The target was a lipocalin/cytosolic fatty-acid binding domain-containing protein from Bruchini.

Target sequence: MLPILYALLCTLFAASIKADQCAVIEPRYWIFEGVIIAAQKTWYTQQQYGAATIISTKCYSIGFYLQDYSLIHNEFDAPYRYYDERNKMQAINIRSYIIGNKAKYYIVVNNKELVLTLIAANWHWLAFYGCQEGKGAVIIMTSQKTRNERLIAEATEAARKVVRLPLHSKDMHCDSTDL

Starting minibinder sequence: MLKDKDYEIEEAEIEFEKDGKIFKAKEEIKIPKKEEGKKELNKNLVLLMARFAMSLRSSGFKLNDKEFDKFYEKLKKLVRKILKKQKKLVKENE

A model of the two together, with the target as the first chain:
């Protein structure tokens, strides 16, 4: 009886720790594929899978504007707009560093290191895997503020083919924001 | 707003070889003679690199990561030449 209970508790504890850890993701896209799909647009968060805070607990946006790129230095500046903990909209340009000539980015935002990996994409949505301080989340973005459940479902299914989705889910609503 | 006279036309060309097969691509690029055109040039150079990379893939070249890195370094060399040319043109136009 006691050995069985101890083994169950250890299993539950180990599972809890591993559920928060970042997955190892093989990059699926050359940087140029990411550039072509995402370019000259602002992208708005619509859904997150995972409890970790990636950039903000609320809707945020990232712009990908090629005039602010320096591919010979593997870097670009991107405008981020998000609501802080006091619900005040912040607008800042953040330097992003391209990892391995892939659509994979190292970013420092709010003094926290973040790695974003593009895991699925088309002209209407992007799916990123975000790893921040050892905790992972999947982030779905669209090029329109208006929430479209069909696009979110498509992006979610595409992401599920690449990574195991965390059970925790956060709906994000950008359509009434100033982002 | 820059006018046509504020640009110099250059032919950007790249060549890449793998397994005895040769990939070639070339494209005209407009190089602004004024510093205010630098951001437009940066955008167009990123698009040039992307078009050349996608053209290589469409030609059936299968590159592993190391081979792609070599191709990417050739693209960077091409872009550095164009940026150096732009700096010179801006100085001559002052």

All structures and binding outcomes described here were computed, and none was measured in an experiment.

The first trial made the substitution V79Q, which was predicted to be harmful relative to the starting design. Val79, in the binder's second helix, rested against Ile72 of the target. Glutamine kept that contact, but its polar amide was probably a poorer partner for a hydrocarbon side chain, and the binder's Lys76 also lost touch with Ile72. The starting design remained the parent, the best design so far on which each trial was built.

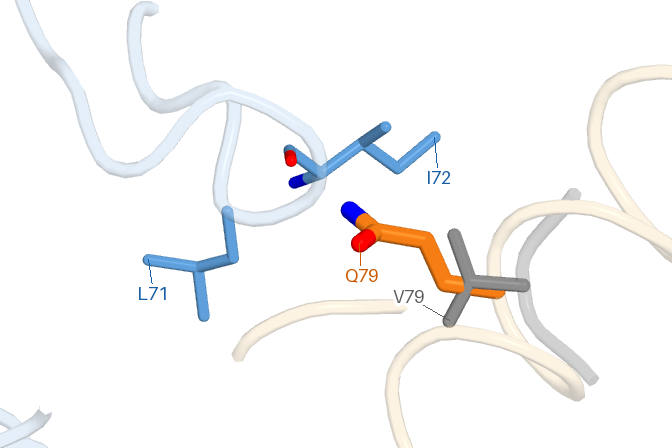
V79Q is shown with target Leu71 and Ile72, with the old side chain in gray, the new one in orange and target residues in blue. These views use one predicted model apiece and draw its polar contacts as dashes; the text goes by what most predictions agree on, which may be fewer bonds.

K43F, in the first helix, was predicted to be very harmful. Lys43 had lain along target Leu66 and Gln67, whereas phenylalanine touched Leu66 and Gln40. Elsewhere, the binder's Met54 parted from target Glu33, and its Leu75 from target Phe32. A rigid ring may have seated the helices less well than the flexible lysine did.

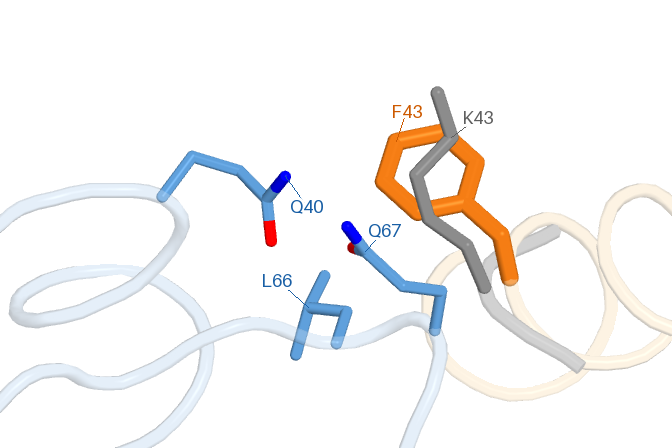
K43F is shown with target Gln40, Leu66 and Gln67.

For K76V, the prediction was a harmful effect. Lys76, in the second helix, had packed against target Ile72 and hydrogen-bonded to target Asn74. Valine, short and unable to donate a side-chain hydrogen bond, made no stable contact with the target.

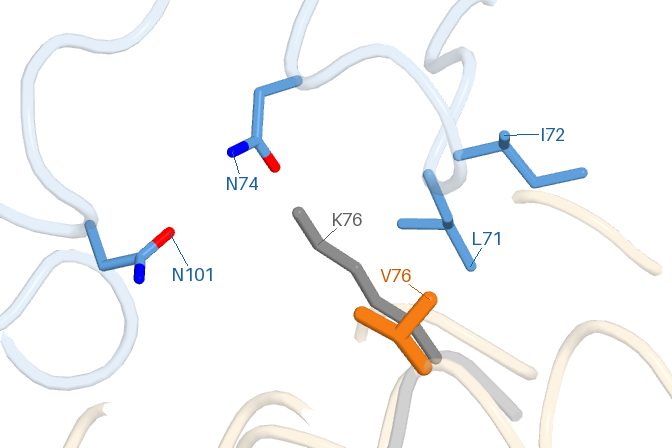
K76V is shown with target Leu71, Ile72, Asn74 and Asn101.

The next trial combined K43M/V46I in the first helix and was predicted to be very harmful. Methionine retained target Leu66 but not Gln67. Val46 had sat among target Val35, Leu66 and Leu71, and isoleucine exchanged Val35 for Tyr69. The hydrogen bond from the binder's Tyr72 to target Asn74 also disappeared. This trial could not divide the blame between the substitutions.

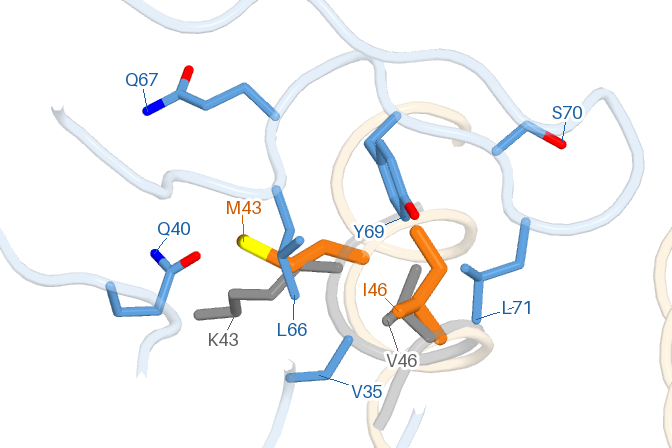
K43M/V46I is shown with target Val35, Gln40, Leu66, Gln67, Tyr69, Ser70 and Leu71.

Made alone, V46I was also predicted to be very harmful, and the binder could no longer be placed on the target with confidence. One added methylene group was thus sufficient to upset the model, suggesting a close fit between valine and the hydrophobic target residues around it.

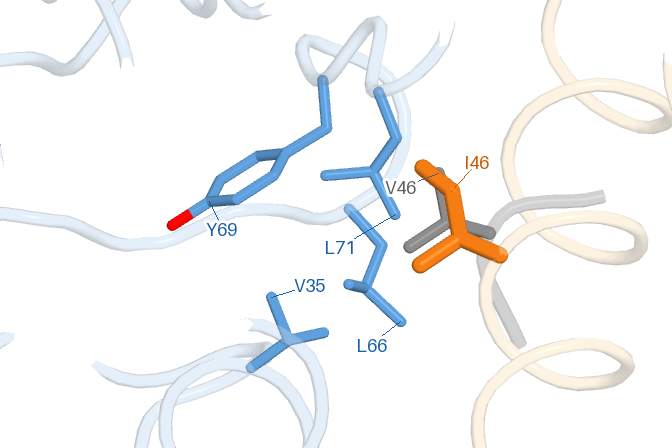
V46I is shown with target Val35, Leu66, Tyr69 and Leu71.

Y72L, in the second helix, had a very harmful predicted effect. The binder's Tyr72 had packed against target Phe32 and Asn101 while hydrogen-bonding to Asn74 and the backbone of Leu71. Leucine yielded no reliable binding arrangement, perhaps because its short, branched side chain could not span the space the tyrosine had occupied.

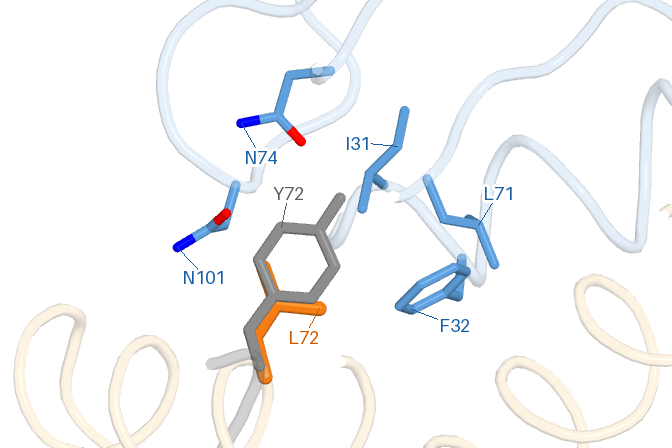
Y72L is shown with target Ile31, Phe32, Leu71, Asn74 and Asn101.

A53Y, in the first helix, was predicted to be helpful. Alanine had reached only target Phe32, but tyrosine packed against Trp30, Phe32 and Glu33 and hydrogen-bonded to Glu33. The binder's Ala50, Met54 and Arg57 each gave up a contact with those residues, while its Asp65 gained one with Trp30. The ring apparently filled available space beside two aromatic side chains, and this design became the parent.

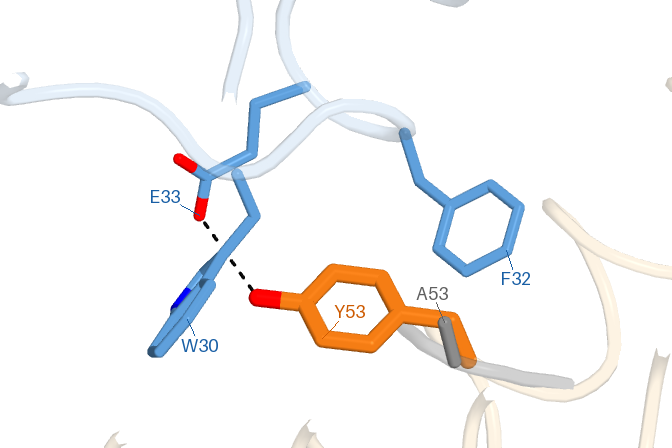
A53Y is shown with target Trp30, Phe32 and Glu33.

R80L was predicted to be harmless, leaving the design about level with the parent. Arg80, in the second helix, had packed against target Ile72, which leucine only grazed. That contact evidently mattered little, and the substitution was not kept.

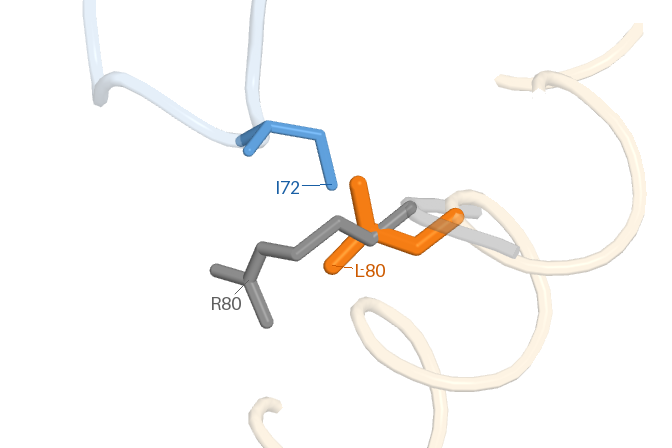
R80L is shown with target Ile72.

The charge reversal K76E was predicted to be very harmful, with no dependable placement of the binder. Glutamate is shorter than lysine and cannot donate the hydrogen bond that target Asn74 had received. Together with the valine result, this suggested that the position needed both reach and a donor group.

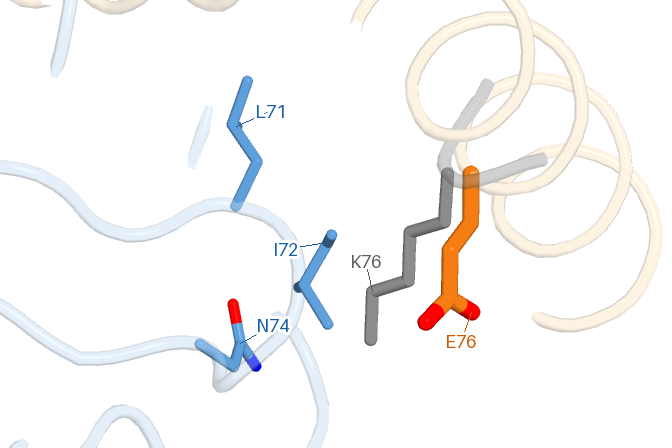
K76E is shown with target Leu71, Ile72 and Asn74.

With Y72M, the predicted effect was helpful. In the current parent, Tyr72 packed against target Ile31, Phe32 and Asn101 but no longer showed its original hydrogen bonds. Methionine kept Phe32 and Asn101 and traded Ile31 for Leu71. Its long, unbranched chain may have adapted to this surface as leucine could not, although leucine was tested in an earlier parent. Y72M was carried forward alongside A53Y.

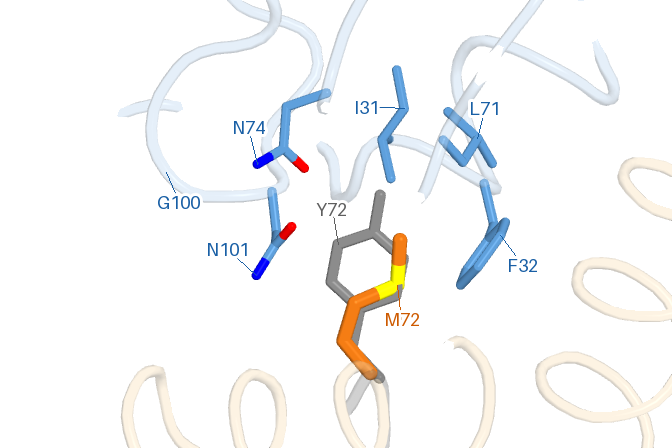
Y72M is shown with target Ile31, Phe32, Leu71, Asn74, Gly100 and Asn101.

F68A, in the second helix, was predicted to be harmful. Phe68 had bridged target Trp30, Phe32 and Asn101, of which alanine retained only Trp30. The binder's Met72 also lost target Leu71, so the ring may have helped to position its neighbor.

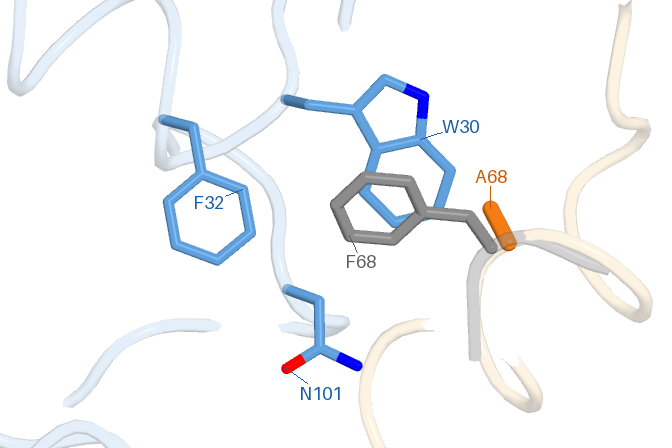
F68A is shown with target Trp30, Phe32 and Asn101.

A very harmful outcome was predicted for V46L/M54I, both in the first helix. Leucine touched the same target residues as Val46 did in this parent (Val35, Leu66, Tyr69 and Leu71), and isoleucine preserved the contact of Met54 with target Ile36. Elsewhere, the salt bridge from binder Lys39 to target Asp68 broke, and binder Tyr53 stopped packing against target Glu33. Extra bulk at position 46 may have shifted the helix, but neither substitution was tested separately.

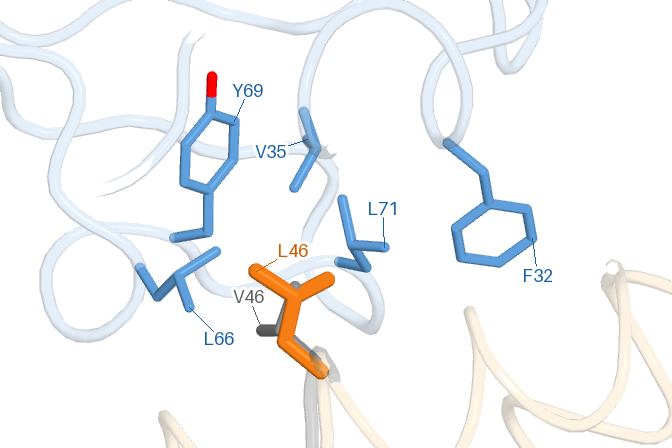
V46L is shown with target Phe32, Val35, Leu66, Tyr69 and Leu71.

F68L was predicted to be harmful. Like alanine, leucine kept target Trp30 but lost Phe32 and Asn101, and the binder's Met72 again drew away from target Leu71. A larger aliphatic group therefore did not appear to replace the ring.

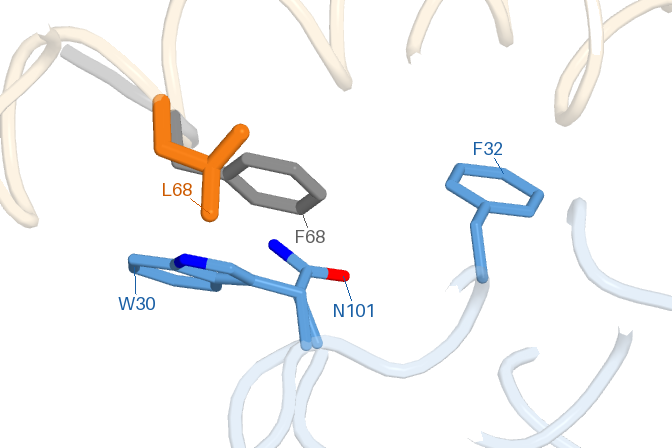
F68L is shown with target Trp30, Phe32 and Asn101.

L75K, in the second helix, was predicted to be very harmful. Both leucine and lysine packed against target Phe32, but lysine brought a charge to a hydrophobic patch, where shedding water would likely be costly. The binder's Lys76 lost its hydrogen bond to target Asn74, and new bonds from binder Asn42 to the target backbone did not compensate.

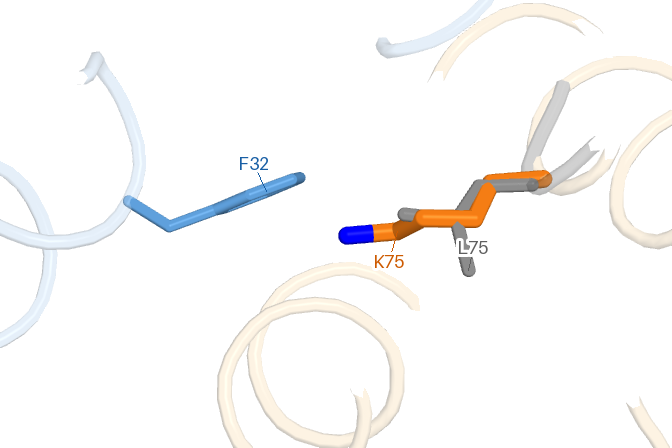
L75K is shown with target Phe32.

For F68I, the prediction was again harmful. Isoleucine contacted only target Trp30, and although the binder's Asp69 and Met72 moved onto that residue, its Leu75 left target Phe32. Every aliphatic replacement had now lost the same two partners, pointing to a need for the broad, flat ring of phenylalanine.

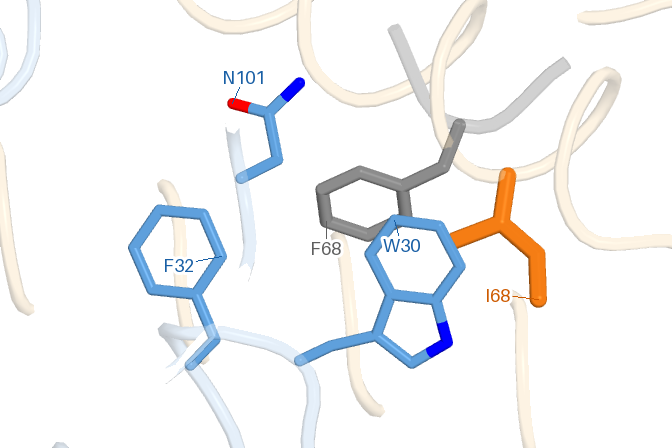
F68I is shown with target Trp30, Phe32 and Asn101.

L83W was predicted to be harmless but brought no benefit, and it was not retained. Leu83, in the second helix, only brushed target Ile72, and tryptophan found no lasting contact. Added bulk seemed to accomplish little at this edge of the interface.

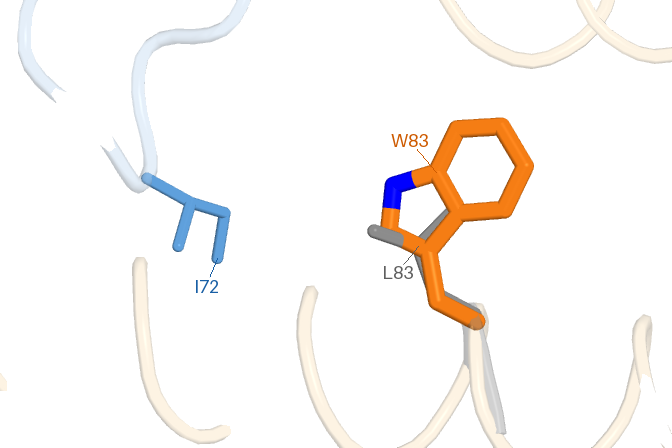
L83W is shown with target Ile72.

The first-helix pair N42T/V46A was predicted to be very harmful. Threonine preserved the contact of Asn42 with target Gln67. Alanine, however, lost target Val35 and Tyr69 and scarcely reached Leu66 and Leu71. An underfilled hydrophobic site was a plausible cause, although a contribution from N42T could not be excluded.

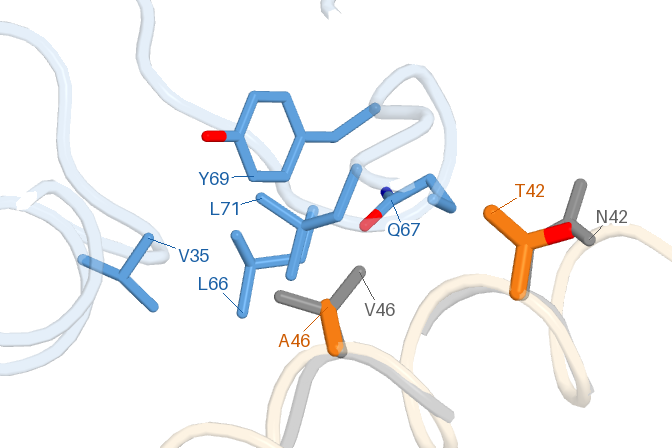
N42T/V46A is shown with target Val35, Leu66, Gln67, Tyr69 and Leu71.

M49G/A50I, also in the first helix, was predicted to be helpful. Met49 had packed against target Phe32 and Leu71, whereas glycine hardly touched Phe32. Conversely, Ala50 had only skimmed target Phe32 and Ile36, and isoleucine packed against both. The binder's Tyr53 gained target Ile36, and its Leu63 and Asp65 made new contacts with target Trp30, although the salt bridge from binder Arg57 to target Glu33 was lost. Moving bulk one position along the helix may have improved the fit, but neither substitution could be credited alone. Both were kept.

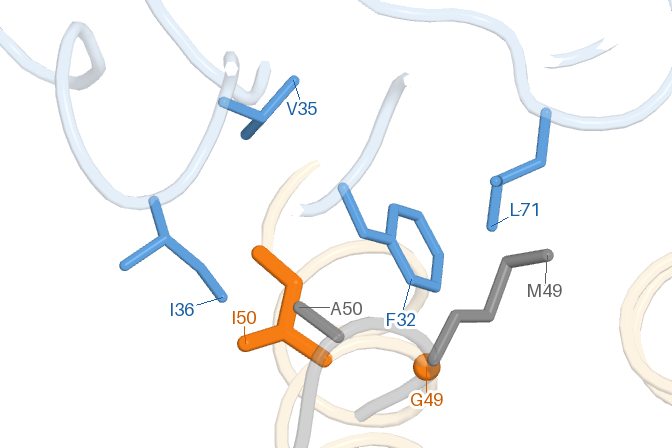
M49G/A50I is shown with target Phe32, Val35, Ile36 and Leu71.

The best design overall carried M49G/A50I/A53Y/Y72M. It was predicted to be a large improvement on the starting design, and its interface was modelled with confidence.

Final sequence: MLKDKDYEIEEAEIEFEKDGKIFKAKEEIKIPKKEEGKKELNKNLVLLGIRFYMSLRSSGFKLNDKEFDKFMEKLKKLVRKILKKQKKLVKENE

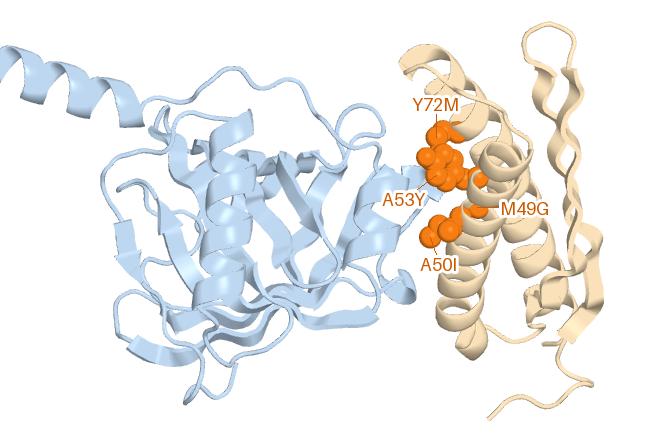
The whole final complex is shown with the target in pale blue, the binder in pale orange and side chains that differ from the start as orange spheres.

Taken together, the predictions favored a binder that closely covered the target's hydrophobic surface at Trp30, Phe32, Ile36, Leu66, Leu71 and Ile72. On the binder's first helix, they favored lysine at position 43, valine at 46, glycine paired with isoleucine at 49 and 50, and tyrosine at 53. On the second, they favored an aromatic ring at 68, flexible methionine at 72, nonpolar side chains at 75 and 79, and lysine at 76 to hydrogen-bond with target Asn74. Binder Asp65 and Asp69, which were never varied, supplied polar links to target Lys102 and Asn101, while positions 80 and 83 tolerated the changes tried. The changes to avoid, according to the models, were resizing Val46, replacing Lys43 with a hydrophobic residue, removing the ring at 68, placing leucine at 72, shortening Lys76 or reversing its charge, and putting charged or polar groups at 75 or 79.